The surface covered by this binder was a patchwork on one side of a response regulator from Rhodocyclales, a member of a family of bacterial signalling proteins. It joined part of a helix, a neighbouring strand, several loops and the chain's C-terminal end. Greasy leucines and a proline lay beside charged arginines and aspartates, and stretches of exposed backbone offered hydrogen-bonding partners. The binder was a nanobody, a single antibody domain that reaches its target mainly through three loops, CDR1, CDR2 and CDR3. Everything reported here, structures and outcomes alike, was computed; nothing was measured in an assay.

Target sequence: MPSPATILLVDDSRASRMLCASVMRSQRPDLNLLEAGNGEAALEILSTARPDLAVLDMNMPGISGLELAEKIRVSHPDITLALLTANVQEAIQRRAAGLGVRFFRKPIGEAVISDILQLLD

Starting nanobody: QVQLQESGGGLVQAGGSLRLSCTYSGQTYTPLLMGWFRQAPGKERETVATIGLGGSSIQYADAVKGRFTISRDNAKDTVYLEMNSLKPEDTAVYYCASGHRVGRPDRMKNWGQGTQVTVSS

The two are predicted to dock like this:
């Protein structure tokens, strides 16, 4: 039997992670969710796990979501990446596009989460 | 809307070479997975080769290993298939496709119209 899909959520806001996880589980109850509060924690999880999708918040202390995506592409080029951000500057979108990172706009809600989860299909 | 357009097909003698090109347009990100597929008369469509972002994570069908080379040029939104040492068994319509998940050619999302390759003995 195929394993449930695994998503890594990276966001420094516990409230945002909880909301995102709640909406994801309501739409797909059989997901495995891994959570990290910063880029270093995310990279540590990636050293021992292989998620099908990583959803990265842009604004985090330390390294940004986009900087994290760059590092992930070096060590795990095959992981599907989504950047979830309130910031829609074209320069950020262009950098994400060049890394093959799908770009999604906050706020977290049913529609944006549905679009993110379609990356698993 | 996303469009994929193949070119470079044609008639070639066995032992010959052919180079297929596929341009993609209408999307706001560089596709993570690109691939070439083929369908011979009376057969199911099969994977020929796939390539991940940045030219990594390349996979070939056993029947074409050592003879075919896939590559991509993200600046030109183009993926290529260099076909050498062609055999009559390579005769098929060749399709370009793109997807969100490296290693999952069964989940390609966008397909071109195909280009005919005919290898005569």
């Amino acid at each position: 039997m195929p394993s449930p899909a695994t998503i890594l959520l990276v966001d420094d806001s516990r409230a945002s992670r909880m909301l995102c996880a709640s909406v994801m589980r309501s739409q797909r109850p059989d997901l495995n969710l891994l959570e990290a509060g910063n880029g270093e924690a995310a990279l540590e999880i990636l050293s021992t796990a292989r998620p099908d999708l990583a959803v990265l918040d842009m604004n985090m202390p330390g390294i940004s979501g986009l900087e994290l995506a760059e590092k992930i592409r070096v060590s795990h080029p095959d992981i599907t990446l989504a950047l979830l951000t309130a910031n829609v500057q074209e320069a950020i979108q262009r950098r994400a596009a060049g890394l093959g990172v799908r770009f999604f706009r906050k706020p977290i809600g049913e529609a944006v989460i549905s679009d993110i989860l379609q990356l698993l299909d | 809307q996303v469009q994929l357009q193949e070119s470079g097909g044609g008639l070639v003698q066995a032992g010959g070479s052919l180079r297929l090109s596929c341009t993609y347009s209408g999307q706001t990100y560089t596709p993570l997975l690109m691939g070439w597929f083929r369908q011979a008369p009376g057969k199911e469509r099969e994977t020929v080769a796939t390539i991940g972002l940045g030219g990594s994570s390349i996979q070939y069908a056993d029947a074409v290993k050592g003879r075919f080379t896939i590559s991509r040029d993200n600046a030109k939104d183009t993926v290529y298939l260099e076909m050498n040492s062609l055999k009559p068994e390579d005769t098929a319509v060749y399709y370009c496709a793109s997807g969100h998940r490296v290693g999952r050619p069964d989940r390609m999302k966008n397909w071109g119209q195909g280009t005919q390759v005919t290898v005569s003995s």

Residues were numbered sequentially along each chain as shown. In the starting model, CDR1 of the nanobody lay near the target's helix and strand: Tyr29 packed against target Ala97 and Arg102, Thr30 hydrogen-bonded to the backbone of Ala97, and Leu32 rested on Thr80. In CDR2, Leu53 packed against target Arg73, and Ser57 hydrogen-bonded to Asp78. CDR3 supplied the rest. His100 used its backbone to hydrogen-bond to target Thr80 and packed against Leu119, while Arg101 formed a salt bridge with Asp52 and also engaged Leu120. Val102 packed against Asp78, and Arg107 and Lys109 hydrogen-bonded to the backbone at the target's C-terminal end.

Each variant below was built on the best design so far and compared with it. A mutation was carried forward only if the variant ranked better.

## Variant 1: p.Leu32Ile

This CDR1 mutation was predicted to be harmless, leaving the variant about level with the starting design. The start therefore remained the best design so far.

Leu32 packed against target Thr80, and Ile32 did the same. The two side chains are similar in size and both hydrophobic, which probably explains why the exchange mattered so little. Elsewhere, the model lost the hydrogen bond from the binder's Lys109 to the backbone of target Asp121, yet the overall prediction did not suffer.

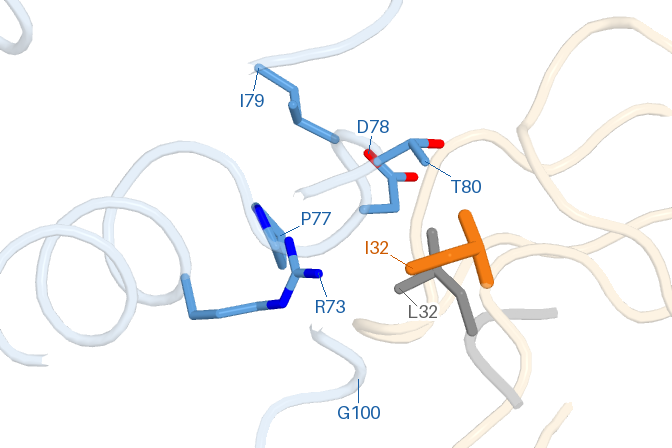
Close-up of p.Leu32Ile, with the old side chain in gray, the new one in orange and target residues Arg73, Pro77, Asp78, Ile79, Thr80 and Gly100 in blue. Only one of the repeated predictions is pictured each time, with dashes for its possible hydrogen bonds; some don't hold up in repeat predictions, and the text doesn't count them.

## Variant 2: p.Lys109Tyr

Predicted affinity decreased plainly with this mutation near the end of CDR3, and the starting design was kept.

Lys109 had hydrogen-bonded to the backbone of target Asp121. With Tyr109, the model no longer settled on a trustworthy placement, so no replacement contact could be read from it. One plausible reason is electrostatic: lysine carries a positive charge that suits the neighbourhood of an acidic residue, and tyrosine does not. The previous variant urges some caution, since it lost the same hydrogen bond without a predicted penalty while keeping the lysine itself.

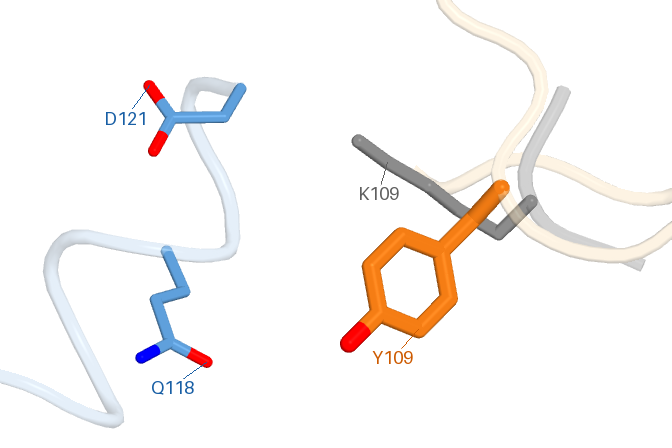
Close-up of p.Lys109Tyr beside target residues Gln118 and Asp121.

## Variant 3: p.Leu32Phe

The variant came out far behind in the prediction. The starting design, with Leu32, stayed in place.

This was a second test of the CDR1 position that packed against target Thr80. Phenylalanine is hydrophobic, like leucine and isoleucine, but its aromatic ring is bulkier. The binding arrangement could not be modelled with confidence, so the fate of the Thr80 contact was unknown. Since isoleucine had been tolerated here, excess size is a more likely problem than any lack of greasiness.

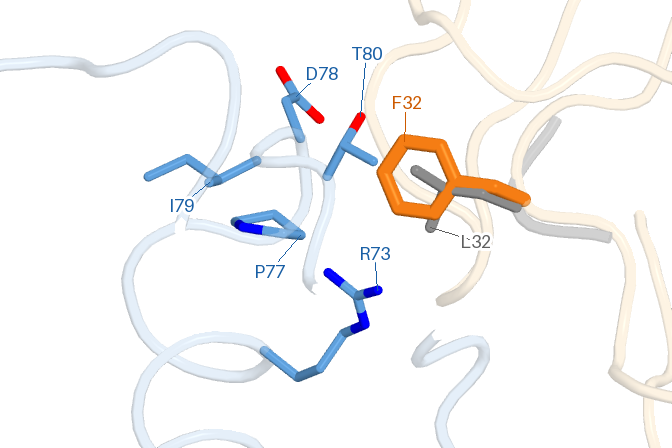
Close-up of p.Leu32Phe, with target residues Arg73, Pro77, Asp78, Ile79 and Thr80.

## Variant 4: p.Leu32Tyr

This mutation, too, was expected to reduce affinity by a large margin, and the best design so far was still the starting one.

Tyrosine brought a ring like that of phenylalanine, plus a polar hydroxyl group. Leu32 had packed against target Thr80; for Tyr32, the model again gave no dependable view of the interface. The hydroxyl evidently did not rescue the position. Together, the mutations at residue 32 suggest that this spot accepted a medium-sized aliphatic side chain but not a large aromatic one.

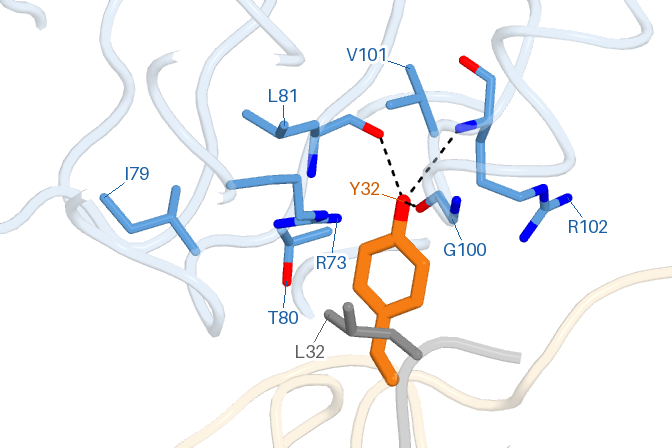
Close-up of p.Leu32Tyr, with target residues Arg73, Ile79, Thr80, Leu81, Gly100, Val101 and Arg102.

## Variant 5: p.Tyr29His

The exchange was predicted to be harmful, and plainly so. The starting design was retained.

Tyr29, in CDR1, had packed against target Ala97 and Arg102, bridging the helix and the strand. Histidine is also aromatic, but it is smaller and more polar, so it may have offered less surface for that packing. This remains an inference, because the complex with His29 was not predicted confidently enough to show which contacts survived.

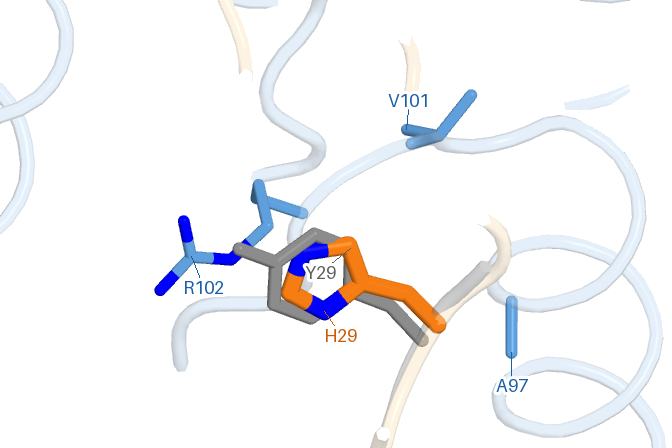
Close-up of p.Tyr29His, with target residues Ala97, Val101 and Arg102.

## Variant 6: p.Thr28Tyr

Here the variant came out ahead in the prediction by a plain margin. It became the best design so far, and Tyr28 was carried forward.

Thr28, at the start of CDR1, had made only glancing contact with target Ala97. Tyr28 hydrogen-bonded to Glu90 and packed against Glu90, Gln93 and Arg94, all on the target's helix. The likely advantage is size: a long aromatic side chain can cover helix surface that a short threonine cannot. In the same model, the binder's Leu32 lost its packing on target Thr80, but that did not cancel the predicted gain.

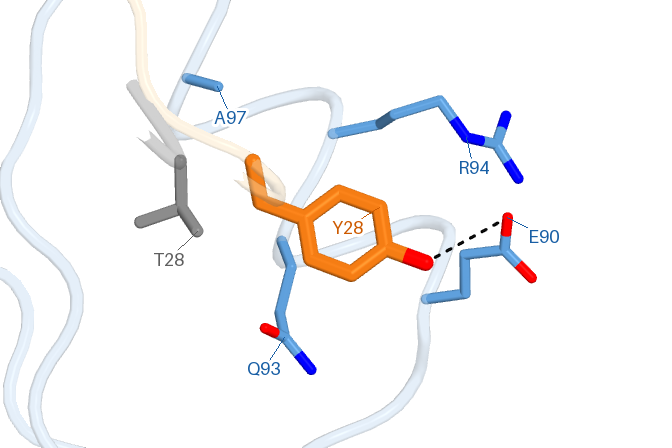
Close-up of p.Thr28Tyr, with target residues Glu90, Gln93, Arg94 and Ala97.

## Variant 7: p.Tyr28Met

Measured against the design carrying Tyr28, this mutation was expected to reduce affinity plainly. Tyr28 was kept.

The change tested whether another sizeable side chain could do tyrosine's work on the helix. Met28 lost the hydrogen bond to target Glu90 and the packing across Glu90, Gln93 and Arg94, leaving only light contact with Gln93 and Ala97. Methionine is flexible and hydrophobic, with neither an aromatic ring nor a hydroxyl group, which may make it a poorer match for this largely polar stretch.

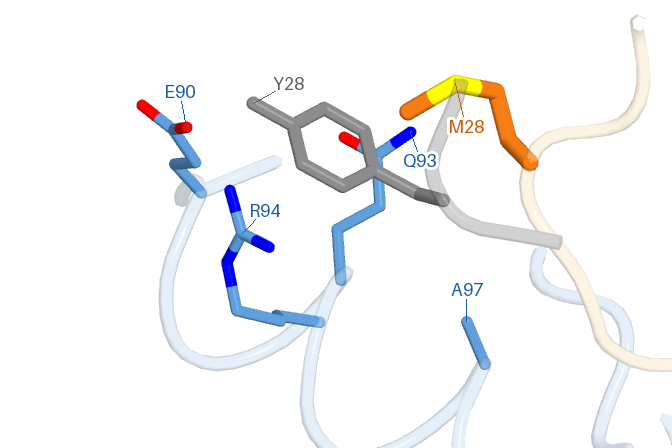
Close-up of p.Tyr28Met, with target residues Glu90, Gln93, Arg94 and Ala97.

## Variant 8: p.Thr30Pro

Predicted affinity decreased sharply, so the design with Tyr28 and the original Thr30 stayed the best so far.

Thr30, in CDR1, had used its side chain to hydrogen-bond to the backbone of target Ala97. Proline has no hydroxyl group and cannot replace that interaction, a probable part of the loss. The model with Pro30 was too uncertain to reveal what, if anything, took its place.

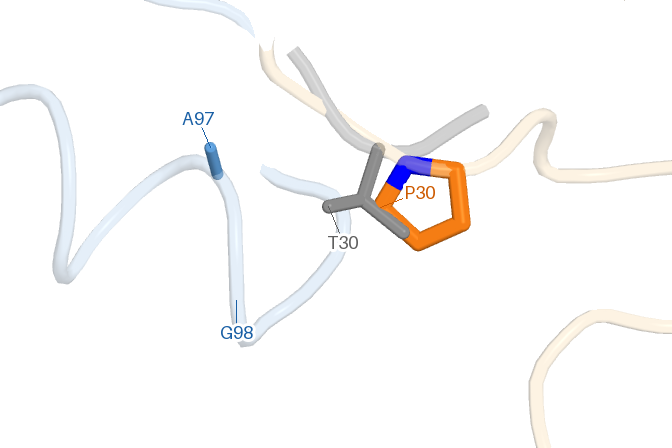
Close-up of p.Thr30Pro beside target residues Ala97 and Gly98.

## Variant 9: p.Arg107Val

The variant came out plainly behind in the prediction, and Arg107 was retained.

In the best design so far, this CDR3 arginine hydrogen-bonded to the backbone of target Leu120 and Asp121 and packed against Asp121. Val107 preserved only the packing. Valine is short and uncharged, so it could neither form those side-chain hydrogen bonds nor complement the acidic aspartate. The binder's Leu32 regained its packing on target Thr80 in this model, but the variant still ranked lower.

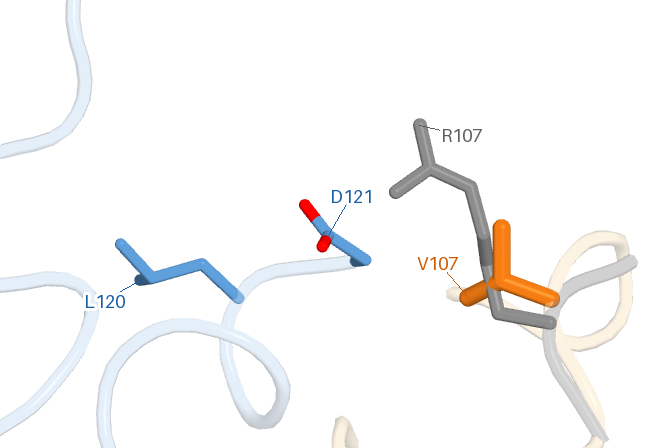
Close-up of p.Arg107Val beside target residues Leu120 and Asp121.

## Variant 10: p.Ser56Gln

This CDR2 mutation was predicted to be helpful, with a plain improvement. The design now carrying Tyr28 and Gln56 became the best so far.

Ser56 had only skimmed target Pro77 and Asp78. Gln56 packed against Pro77, probably because its longer side chain could reach farther across the loop. Leu32 also recovered its packing on target Thr80 in this model, so the new glutamine contact may not account for the whole gain.

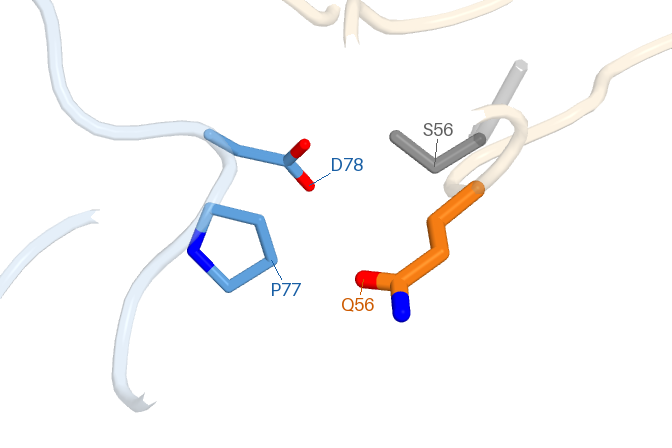
Close-up of p.Ser56Gln beside target residues Pro77 and Asp78.

## Variant 11: p.Thr30Ala

Removing the threonine side chain's hydroxyl was expected to reduce affinity by a large margin. The best design so far was unchanged.

Thr30 had been joined to target Ala97 in two ways: a hydrogen bond between the two backbones, and another from the threonine side chain to the Ala97 backbone. With Ala30, both disappeared, leaving slight contact with Ala97 and Gly100. Alanine is small and nonpolar, so its side chain could not supply the missing hydrogen bond. As with proline, the lack of a hydroxyl is a reasonable explanation.

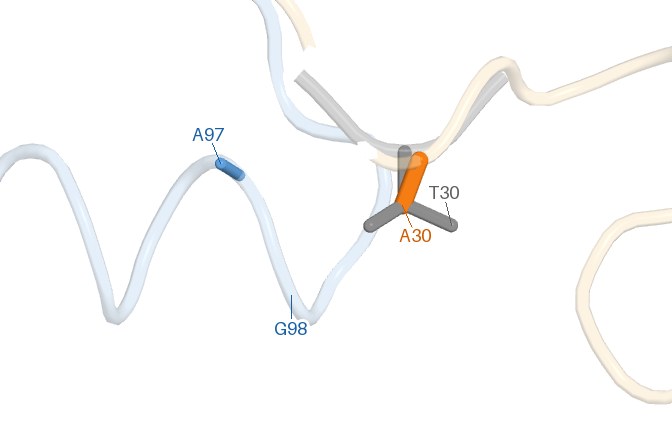
Close-up of p.Thr30Ala beside target residues Ala97 and Gly98.

## Variant 12: p.Leu53Asn

The mutation was predicted to be strongly harmful, and Leu53 stayed.

In the best design so far, this CDR2 leucine packed against target Leu99. Asn53 packed against Gly100 instead. Replacing a hydrophobic side chain with a polar one probably gave up a favourable greasy contact with Leu99, and the touch on glycine did not make up for it in the prediction.

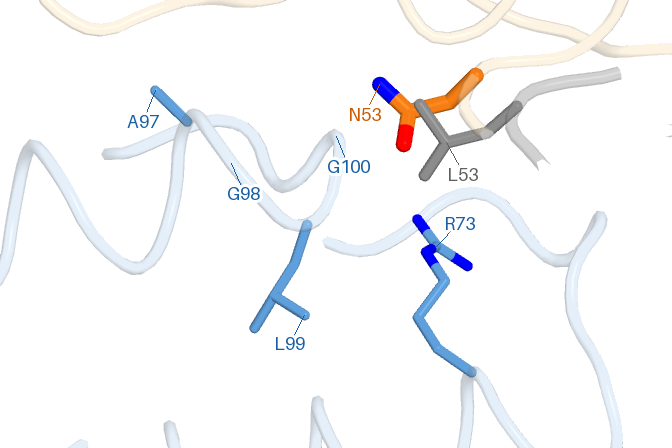
Close-up of p.Leu53Asn, with target residues Arg73, Ala97, Gly98, Leu99 and Gly100.

## Variant 13: p.Thr30Tyr

Predicted affinity decreased plainly, though less severely than with proline or alanine at this position. Thr30 was kept.

Tyrosine does have a hydroxyl group, but on a much larger side chain. Both hydrogen bonds to target Ala97 were lost, and Tyr30 packed against Gly98 instead. The added bulk probably prevented it from reproducing threonine's compact, polar contact, so a hydroxyl alone was not enough.

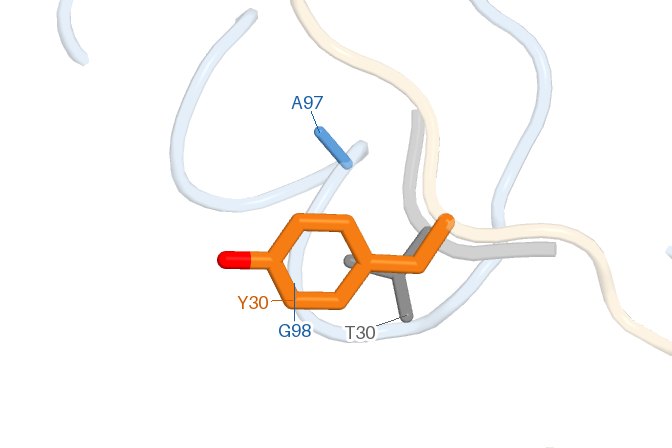
Close-up of p.Thr30Tyr beside target residues Ala97 and Gly98.

## Variant 14: p.Gly54Leu

With this CDR2 mutation, the variant came out plainly ahead in the prediction. Leu54 joined Tyr28 and Gln56 in the best design so far.

Gly54 had made no steady contact with the target, and Leu54 only grazed Arg73 and Pro77. Such light contacts do not readily explain the improvement, and the model offered no clearer cause.

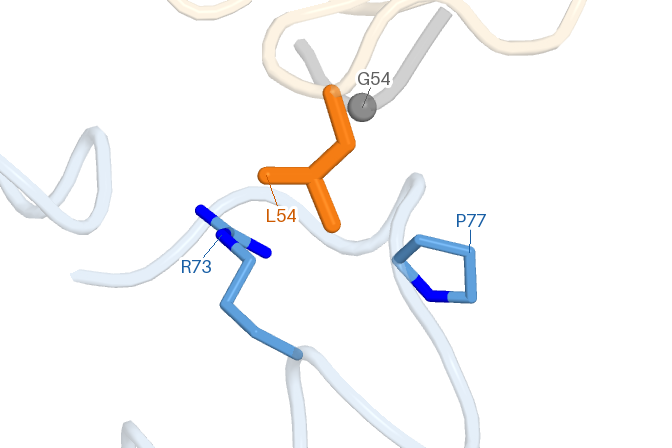
Close-up of p.Gly54Leu beside target residues Arg73 and Pro77.

## Variant 15: p.Val102Tyr

The variant fell far behind in the prediction, leaving the best design so far with its original Val102.

This CDR3 valine had packed against target Asp78. Tyrosine is much larger, and the space that suited valine may not have accommodated it. No reliable arrangement emerged for the mutated complex, so that explanation could not be checked against new contacts.

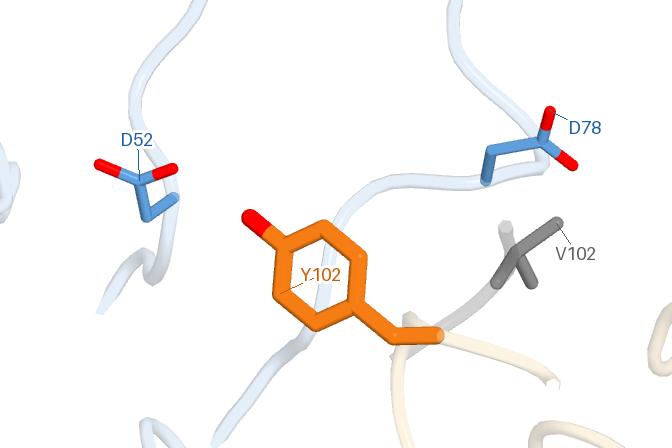
Close-up of p.Val102Tyr laid onto the earlier design's pose, with target residues Asp52 and Asp78.

## The final design

The overall best design combined p.Thr28Tyr, p.Ser56Gln and p.Gly54Leu, and was predicted to bind far better than the start. Its modelled interface was confident. Tyr28 still packed against target Glu90, Gln93 and Arg94, although the hydrogen bond to Glu90 was no longer present. Gln56 packed against Pro77 and hydrogen-bonded to Asp78. Leu54 had no firm contact of its own.

Final nanobody: QVQLQESGGGLVQAGGSLRLSCTYSGQYYTPLLMGWFRQAPGKERETVATIGLLGQSIQYADAVKGRFTISRDNAKDTVYLEMNSLKPEDTAVYYCASGHRVGRPDRMKNWGQGTQVTVSS

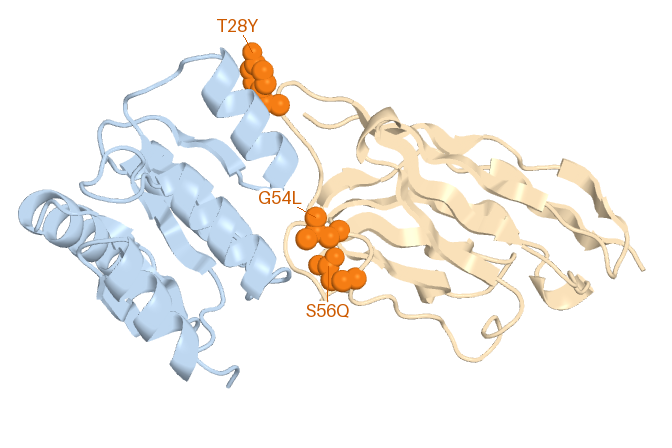
The whole final complex, with the target in pale blue, the binder in pale orange and the side chains changed by p.Thr28Tyr, p.Ser56Gln and p.Gly54Leu as orange spheres.

## What this target wants from a binder

The predictions favored a CDR1 that matches each part of the surface differently. At position 28, tyrosine suited the target's helix better than threonine or methionine. Position 29 favored tyrosine over histidine. Position 30 called for threonine, whose small polar side chain reached the Ala97 backbone; proline, alanine and tyrosine all fared worse. At position 32, leucine and isoleucine were equivalent, while the larger aromatics were best avoided.

In CDR2, the predictions favored a hydrophobic leucine at position 53, near target Leu99, over polar asparagine. Glutamine at position 56 was preferred to serine, probably for its reach toward Pro77. Leucine at position 54 was preferred to glycine, but for no evident reason, so that lesson should be held loosely.

In CDR3, compact valine at position 102 was favored over tyrosine. Arginine at position 107 and lysine at position 109 suited the C-terminal end, with its acidic Asp121, better than the uncharged replacements tried. Arg101, with its salt bridge to target Asp52, and His100 and Ser57, with their hydrogen bonds, were never varied; their contacts make them sensible residues to preserve, but their importance was not tested.

Overall, the predictions favored extending side chains where contact was thin, as at positions 28 and 56, and avoiding added bulk where a small or medium side chain already fitted, as at positions 30, 32 and 102.